Mutating an antibody Fv against a HicB family antitoxin

The starting design was an antibody Fv set against the strands and neighbouring helices of a type II toxin-antitoxin system HicB family antitoxin from a Patescibacteria bacterium. All structures and binding effects here were model predictions, and experiments might show otherwise.

Target sequence, possibly a single domain: MTNNLNLNLSVSIFKEGKYFIAYSSALDISTAGKTFEESKKRFNEVVQIFFEETSKKGKLEETLSNLGWQKIKQQWSPPTFISHIQEEIRVQVPA

Starting design: VH: EVQLVESGGGLVQPGKSLKLSCEASGFTFNNDSSHWVRQAPGRGLESVAYIRYNGNNIKYADAVKGRFTVSRDNAKNLLFLQMNILKSEDTAMYYCARTRYPFTYWGQGTMVTVSS VL: DIQMTQSPSSLPASLGDRVTINCQASQDIVSQVNWYQQKPGKAPKLLIYYADHLEDGVPSRFSGSGSGRDSSFTISSLESEDIGSYYCQQTLLRLWTFGPGTKLEIK

A model of the two together, with the target as the first chain:
Amino acid sequence: MTNNLNLNLSVSIFKEGKYFIAYSSALDISTAGKTFEESKKRFNEVVQIFFEETSKKGKLEETLSNLGWQKIKQQWSPPTFISHIQEEIRVQVPA
Amino acid sequence: EVQLVESGGGLVQPGKSLKLSCEASGFTFNNDSSHWVRQAPGRGLESVAYIRYNGNNIKYADAVKGRFTVSRDNAKNLLFLQMNILKSEDTAMYYCARTRYPFTYWGQGTMVTVSS
Amino acid sequence: DIQMTQSPSSLPASLGDRVTINCQASQDIVSQVNWYQQKPGKAPKLLIYYADHLEDGVPSRFSGSGSGRDSSFTISSLESEDIGSYYCQQTLLRLWTFGPGTKLEIK
Repeated sequence: MTNNLNLNLSVSIFKEGKYFIAYSSALDISTAGKTFEESKKRFNEVVQIFFEETSKKGKLEETLSNLGWQKIKQQWSPPTFISHIQEEIRVQVPA
Repeated sequence: EVQLVESGGGLVQPGKSLKLSCEASGFTFNNDSSHWVRQAPGRGLESVAYIRYNGNNIKYADAVKGRFTVSRDNAKNLLFLQMNILKSEDTAMYYCARTRYPFTYWGQGTMVTVSS
Repeated sequence: DIQMTQSPSSLPASLGDRVTINCQASQDIVSQVNWYQQKPGKAPKLLIYYADHLEDGVPSRFSGSGSGRDSSFTISSLESEDIGSYYCQQTLLRLWTFGPGTKLEIK
């Protein structure tokens, strides 16, 4: 039996060398691609497989709860995402 | 450049405890998640424990569940493996591995021998 | 956990041979596989990540491929320095797990 689960997940995409890393803090899952778009596509594929696998094993609720998710009104919510900020920090480095 | 140094290995009797440490040295801006990986003499690689960089996701291989505890001290760049109720099958080289896809940094390992 | 199988377990080969090692995961791993070479007494060395991405400094005779549950690792022309053990590793789900290894021997 298949349930459609629509989720809004925060994903961080950053470049390391010539590759783009996609990481989900809500799921502790990472993947990589050679381009930004490839890493986004692979992230979606990886998340799909994560949920399929944990559901097949009957461990979805245990797994999400251990990752800090909460079940509210029969729906799973990821850990609360409050903010993403970038700050300018002035650093003095010895010449 | 990050360097990983495992320590705390040695010869112990079955049923006893041992605590392994892994110290990262060098300058880094990231908090990488970590695995302990072991290799028994003449055998293959086996991941035994995982701890997320912030400590909120921990996994163990079935063979060590209930006996081993992984922990970390991020302020000191230390990773630990507390090994209790050691068995002869725990005899192995233990590697500290810091993991950030696609990169995995390995230490040189510390040997644990469990023998009567 | 995702279980990895690997074949063959032992691979005797001659210099110049094309050798192939196969790895299969217990589930779809979306090409999330690394390949390592290990020399006796040394820590493993990463050769290939994400199925087919050659690590910097690794000779071009090494290559990999994979999708779904299946992946393979190939040495196009075996050299004497390639003696060692080879491991696949899935990187999809924590705990990241290894195949049992292939011991490559040159005759």

Binder residues carry H: (heavy chain) or L: (light chain), target residues have no prefix, and numbering is sequential along each chain. CDR-H2 gathered around Asp28, CDR-H3 lay on the strands, and the light chain reached the helix bearing Arg42, Ile49 and Phe50. Each design was built on the best so far, called the reference.

The first design was H:p.Pro102Phe + L:p.Leu93Lys + L:p.Arg94Asn. The proline grazed Ile21, while in CDR-L3 the leucine rested on Phe50 and the arginine formed a salt bridge with Asp28. For this combination, predicted binding was lower. The pose shifted, and H:Phe102 covered Ser30 to Ala32 as H:Tyr101 left that strand. The salt bridge vanished, and L:Lys93 sat near Lys57, where repulsion may have contributed.

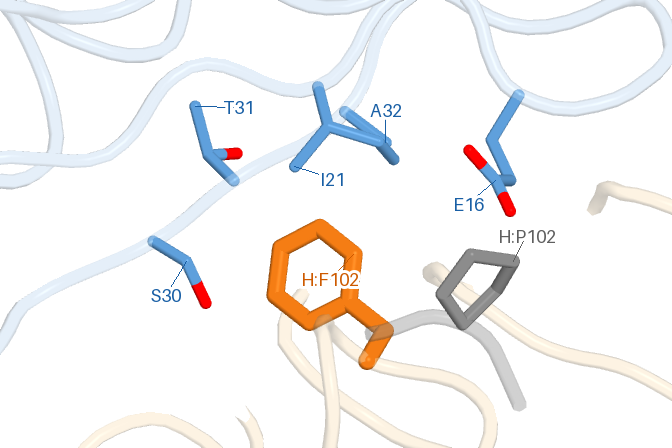
H:p.Pro102Phe near Ile21 and Ser30 to Ala32, with the old side chain gray, the new one orange and target residues blue. Only one of the repeated predictions is pictured each time, with dashes for its possible hydrogen bonds; some don't hold up in repeat predictions, and the text doesn't count them.

Next came H:p.Tyr101Phe + L:p.Tyr49Asn, replacing a CDR-H3 tyrosine on Thr31 and Ala32 and a framework tyrosine on Tyr19. In the model, this appeared to leave binding essentially unaffected. H:Phe101 lay against Phe14 and Tyr23, and L:Asn49 found no stable partner. New light-chain hydrogen bonds to Arg42 and Ser30 may have offset the loss.

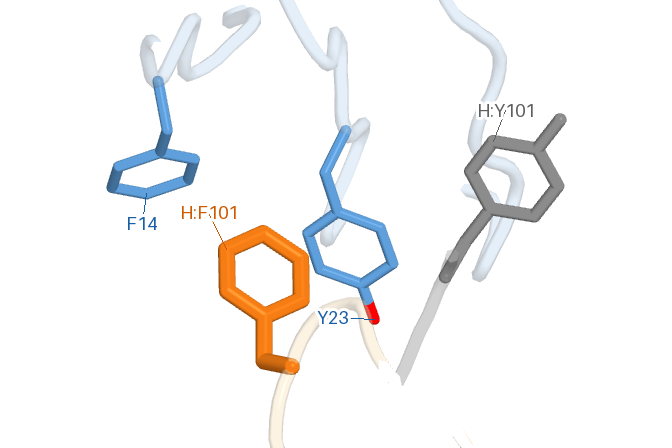
H:p.Tyr101Phe with Phe14 and Tyr23, the old binder superposed on the new pose.

H:p.Arg100Val + H:p.Phe103Arg + L:p.Val30Tyr altered an arginine touching Phe14 and salt-bridged to Glu16, a phenylalanine on Glu16, and a CDR-L1 valine on Glu45 and Ile49. Predicted recognition was far poorer than in the reference. No reliable pose emerged, so a lost charge pair or crowding at the helix could only be guessed at.

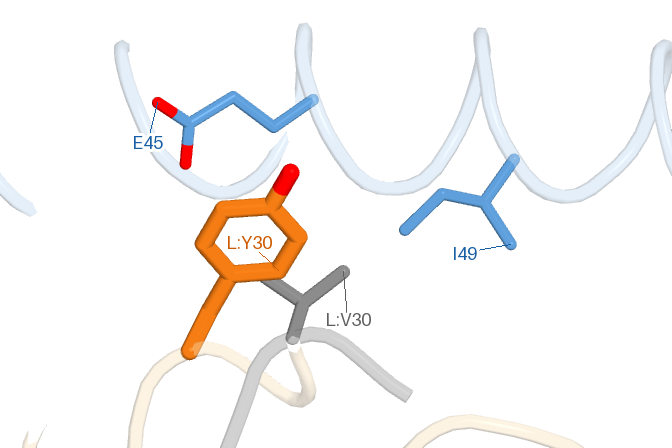
L:p.Val30Tyr with Glu45 and Ile49.

L:p.Val30Ala + L:p.Leu92Phe changed the same valine and a CDR-L3 leucine that only brushed Val46 and Ile49. For this pair, predicted binding was higher, and it became the reference. L:Ala30 met Val46 and Ile49, while L:Phe92 covered both and Phe50. The ring probably filled out this hydrophobic patch, perhaps with room left by the alanine.

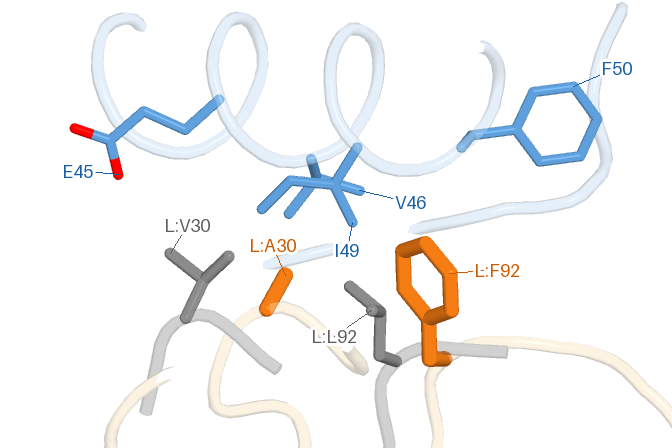
L:p.Leu92Phe + L:p.Val30Ala against Glu45, Val46, Ile49 and Phe50.

In L:p.Gln27Arg + L:p.Tyr50Trp, the original glutamine touched Glu53 and hydrogen-bonded to Lys57, and the CDR-L2 tyrosine lay on Thr31. Modelled together, they appeared to impair binding. L:Trp50 reached Ala32, Gly33 and Arg42, but L:His53 left Tyr19. L:Arg27 traded the hydrogen bond for a positive charge beside Lys57, a plausible cost.

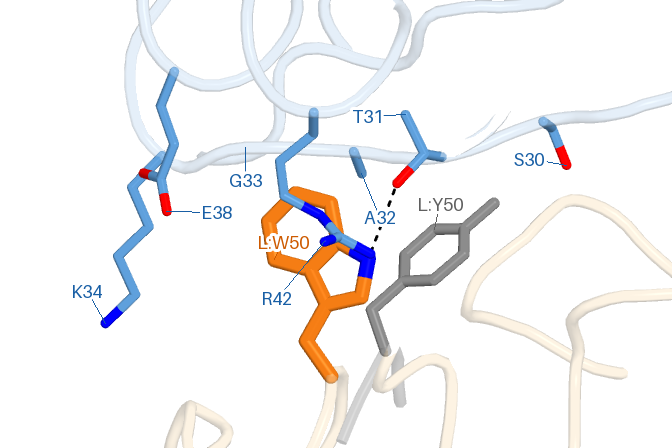
L:p.Tyr50Trp near Ser30 to Lys34, Glu38 and Arg42.

H:p.Asn57Gln lengthened a CDR-H2 side chain that hydrogen-bonded to Asp28 and touched Leu67. Predicted recognition was about equal to that of the reference, which was retained. The glutamine kept Leu67 and bonded to the Asn66 backbone instead, apparently an even exchange.

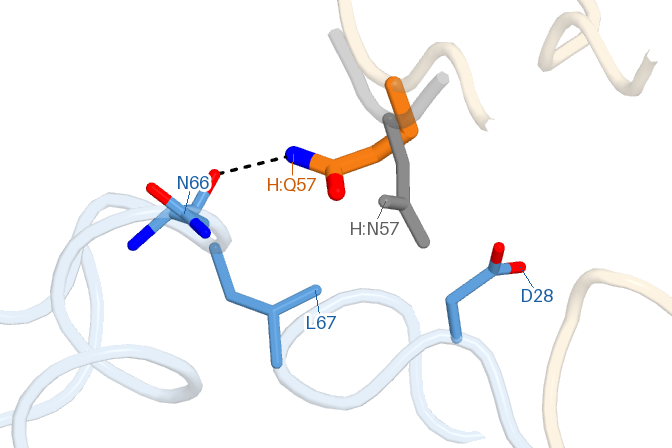
H:p.Asn57Gln among Asp28, Asn66 and Leu67.

H:p.Arg100Trp + H:p.Phe103Tyr + L:p.Leu93Ile replaced the salt bridge and ring contact at Glu16, along with the leucine on Phe50. For this set, computed binding was lower. Both new rings merely skimmed Glu16, and the isoleucine left Phe50, scarcely reaching Thr54. Loosening at both sites probably explained the decline.

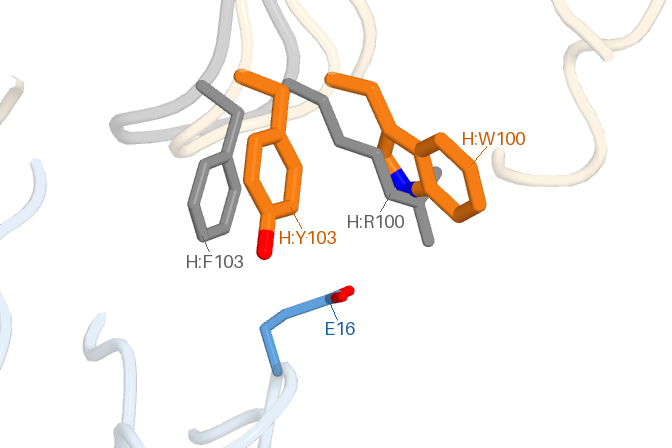
H:p.Arg100Trp + H:p.Phe103Tyr beside Glu16.

L:p.His53Arg + L:p.Phe92Tyr changed a CDR-L2 histidine on Tyr19 and the ring covering Val46, Ile49 and Phe50. The model suggested that this weakened binding. L:Arg53 lay against the like-charged Lys34. L:Tyr92 hydrogen-bonded to the backbone of Val46 and Phe50 but stopped packing against Phe50, and H:Pro102 lost Ile21. Repulsion, a hydroxyl in a greasy patch, or both may have been responsible.

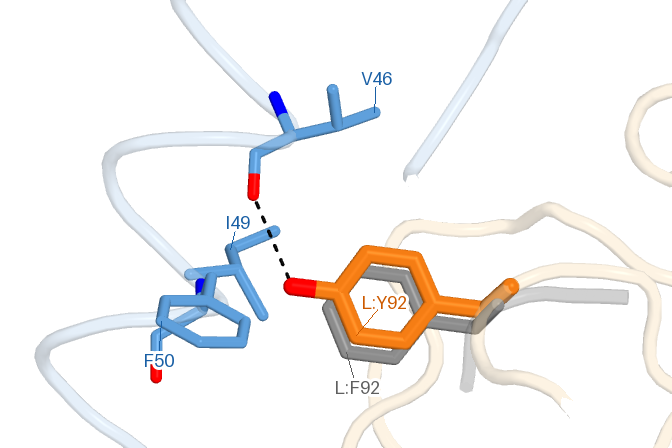
L:p.Phe92Tyr against Val46, Ile49 and Phe50.

H:p.Phe103Arg + L:p.Ala30Val + L:p.Phe92Leu removed the ring on Glu16 and restored the starting residues at two positions facing Val46 and Ile49. Predicted recognition was poorer than in the reference. H:Arg103 made no lasting contact, despite being opposite in charge to Glu16. L:Val30 touched Arg42, Glu45 and Val46, while L:Leu92 missed Phe50. New polar contacts elsewhere apparently could not replace the two rings.

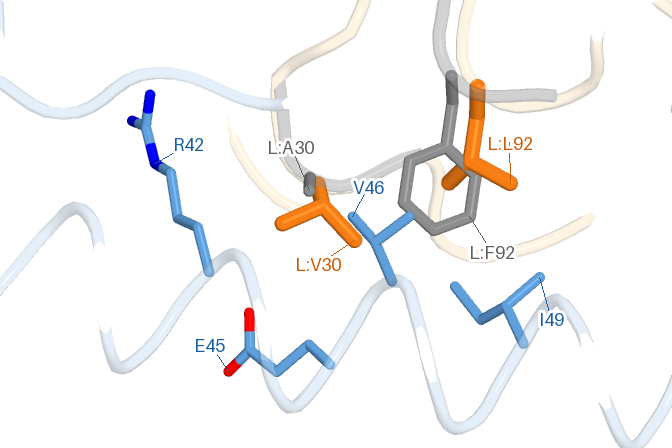
L:p.Ala30Val + L:p.Phe92Leu with Arg42, Glu45, Val46 and Ile49, the old binder superposed on the new pose.

H:p.Arg52Ala + L:p.Ala30Leu + L:p.Asp56Arg followed. The CDR-H2 arginine paired with Asp28 and hydrogen-bonded to Tyr23 and the Ser25 backbone, the alanine touched Val46 and Ile49, and the aspartate paired with Lys18. For this trio, predicted binding was far lower. The model could not place the binder with confidence. Removing charge pairs while adding bulk at the helix was a possible cause.

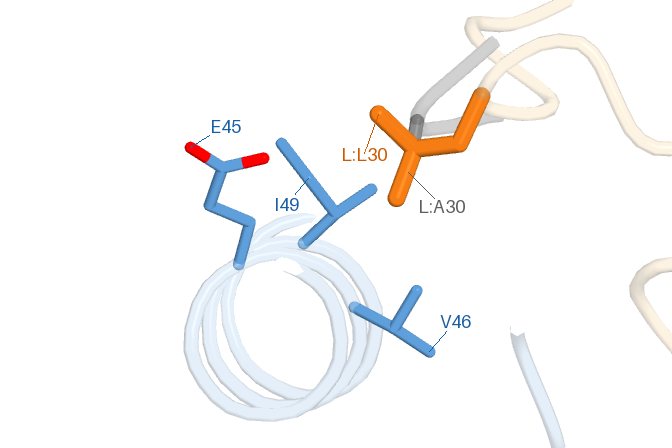
L:p.Ala30Leu with Glu45, Val46 and Ile49.

L:p.His53Leu changed only the histidine on Tyr19. In the model it appeared to enhance binding, and this design became the reference. The leucine kept Tyr19 and added Ala32 and Lys34, while neighbouring L:Asp52 gained a salt bridge to Arg42, though it also neared Glu38. A nonpolar side chain probably fitted among the ring, the alanine and the lysine's carbon chain without the repulsion arginine brought.

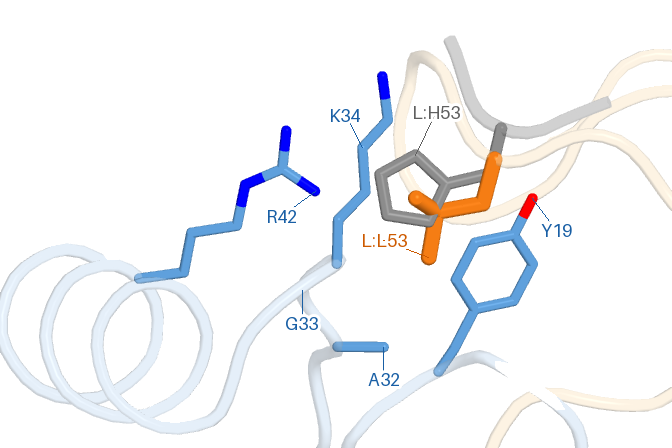
L:p.His53Leu near Tyr19, Ala32, Gly33, Lys34 and Arg42.

H:p.Arg52Tyr replaced just the arginine linking Tyr23, Ser25 and Asp28. Predicted recognition fell below that of the reference. The tyrosine kept the Ser25 backbone bond and touched Asp28, but lost the salt bridge and the Tyr23 bond. H:Asn57 also let go of Asp28 and Leu67, although H:Ser33 bonded to Asp28. Arginine's charge and multiple donors seemed to hold this network together.

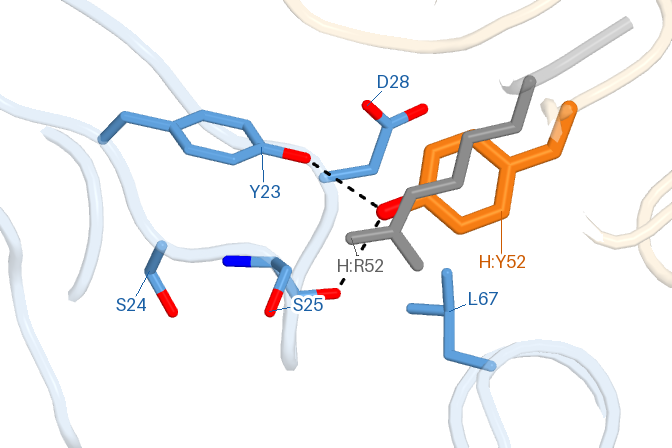
H:p.Arg52Tyr near Tyr23, Ser25, Asp28 and Leu67.

L:p.Asp52Asn + L:p.Leu54Arg altered the aspartate between Arg42 and Glu38 and a leucine whose backbone bonded to Tyr19. For this pair, predicted binding was steady, and the reference stayed. The backbone bond survived, while L:Asn52 had no persistent contact. Losing an attraction and a repulsion together may have cancelled out.

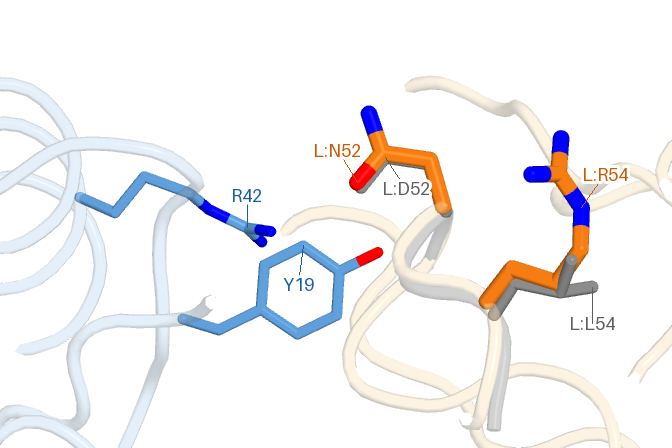
L:p.Leu54Arg + L:p.Asp52Asn with Tyr19 and Arg42.

L:p.Asp28Trp + L:p.Asp52Ile changed a CDR-L1 aspartate against Ile49 and the like-charged Glu53, plus the aspartate paired with Arg42. Modelled binding appeared severely impaired. L:Trp28 kept Glu53 but lost Ile49, and L:Ile52 hardly reached Glu38 or Arg42. Since asparagine had given up the same salt bridge without evident cost, bulk or hydrophobicity was the likelier problem, though the contacts did not explain so large a drop.

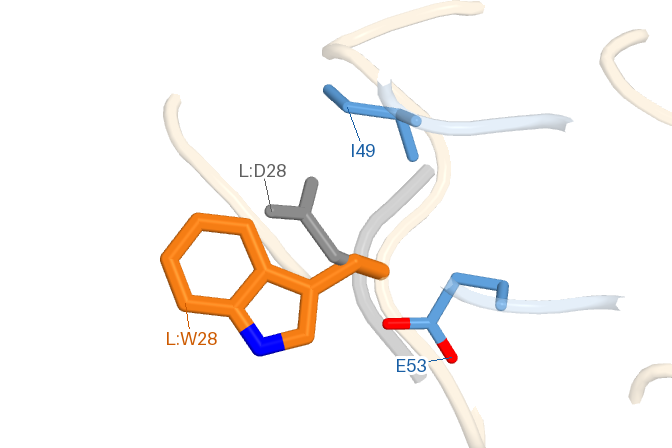
L:p.Asp28Trp beside Ile49 and Glu53.

H:p.Tyr101Glu + L:p.Gln32Thr replaced a tyrosine now lying on Phe14, Ile21 and Tyr23, and a glutamine that touched Val46 and hydrogen-bonded to Thr31 and the Ser30 backbone. Predicted recognition roughly matched the reference, so neither was kept. L:Thr32 lost those bonds, but H:Glu101 retained Ile21 and bonded to Ser30, perhaps compensating.

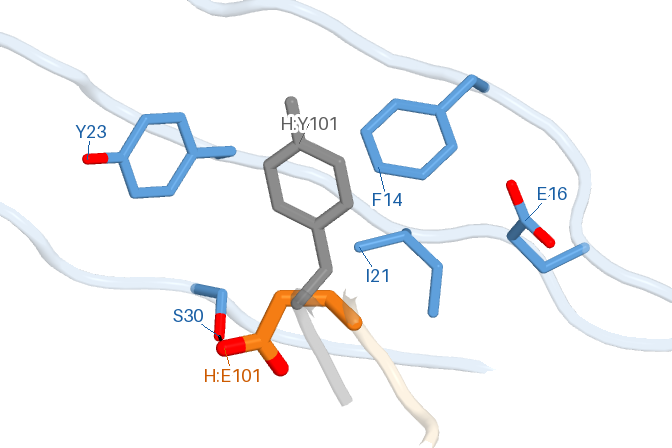
H:p.Tyr101Glu near Phe14, Ile21, Tyr23 and Ser30.

H:p.Tyr101His + H:p.Pro102Leu + L:p.Ser31Thr changed that tyrosine again, the proline on Ile21, and a CDR-L1 serine with no stable partner. For this combination, predicted binding was higher, making it the reference. H:His101 kept Phe14 and Ile21, H:Leu102 spanned Tyr19 and Ile21, and L:Thr31 reached Arg42. The extra packing plausibly outweighed a lost bond from L:Tyr50 to Ser30, but no mutation could be credited alone.

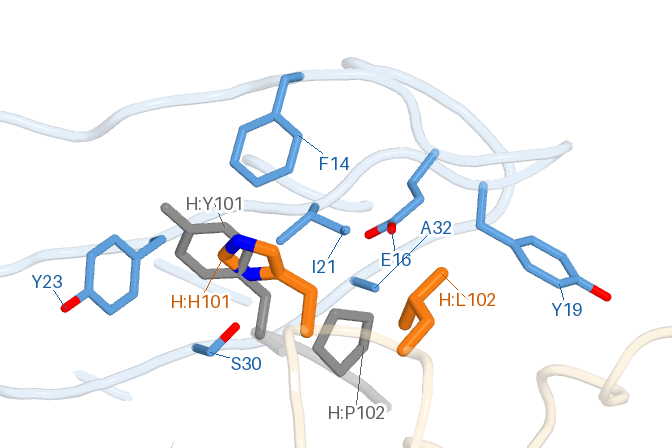
H:p.Tyr101His + H:p.Pro102Leu near Phe14, Tyr19, Ile21 and Tyr23.

L:p.Arg94Gln neutralized the CDR-L3 arginine paired with Asp28. It appeared to leave modelled binding about unchanged and was not kept. The glutamine only grazed Asp28, suggesting that this salt bridge was dispensable while CDR-H2 held the same aspartate.

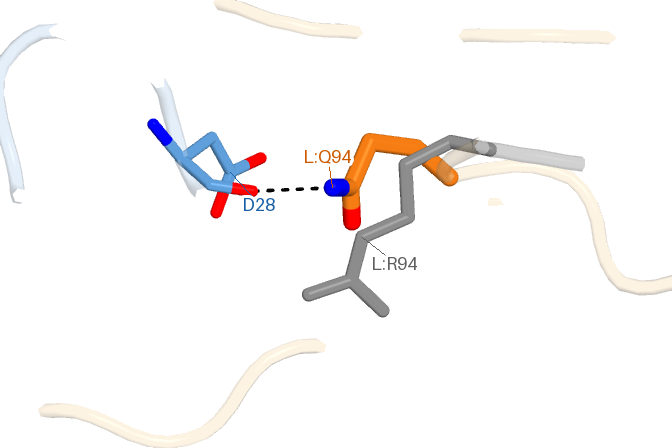
L:p.Arg94Gln beside Asp28.

The best design carried H:p.Tyr101His + H:p.Pro102Leu + L:p.Val30Ala + L:p.Ser31Thr + L:p.His53Leu + L:p.Leu92Phe. It was predicted to bind far better than the start, with a confidently modelled interface.

Final design: VH: EVQLVESGGGLVQPGKSLKLSCEASGFTFNNDSSHWVRQAPGRGLESVAYIRYNGNNIKYADAVKGRFTVSRDNAKNLLFLQMNILKSEDTAMYYCARTRHLFTYWGQGTMVTVSS VL: DIQMTQSPSSLPASLGDRVTINCQASQDIATQVNWYQQKPGKAPKLLIYYADLLEDGVPSRFSGSGSGRDSSFTISSLESEDIGSYYCQQTFLRLWTFGPGTKLEIK

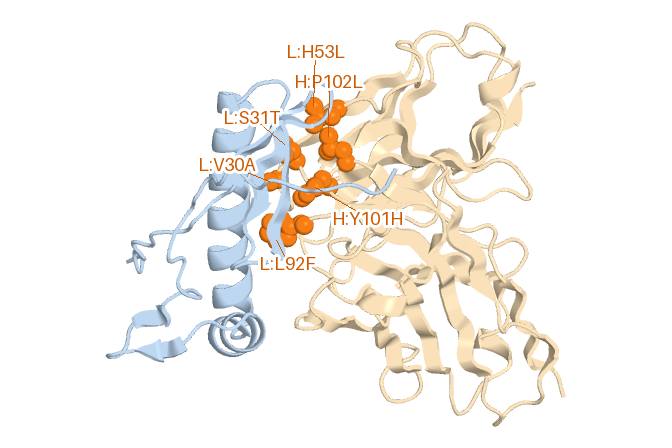
The whole final complex, with the target pale blue, the binder pale orange and side chains differing from the start as orange spheres.

Overall, the predictions favored a polar anchor combined with well-fitted nonpolar packing. Asp28 was best served by H:Arg52, supported by H:Tyr50 and an amide at H:57. The helical patch of Val46, Ile49 and Phe50 suited phenylalanine at L:92, leucine at L:93 and a small residue at L:30. Around Tyr19, the predictions favored leucine at L:53 and, alongside H:His101 and L:Thr31, leucine at H:102. Position H:101 accepted varied chemistry, and L:94 did not need its charge.

The predictions argued against positive side chains beside Lys34 or Lys57, bulky residues at L:28 or L:30, and replacing H:Arg100 or H:Phe103 near Glu16, although these warnings all came from combined mutations. The clearest single-mutation warning was against giving up the arginine at H:52.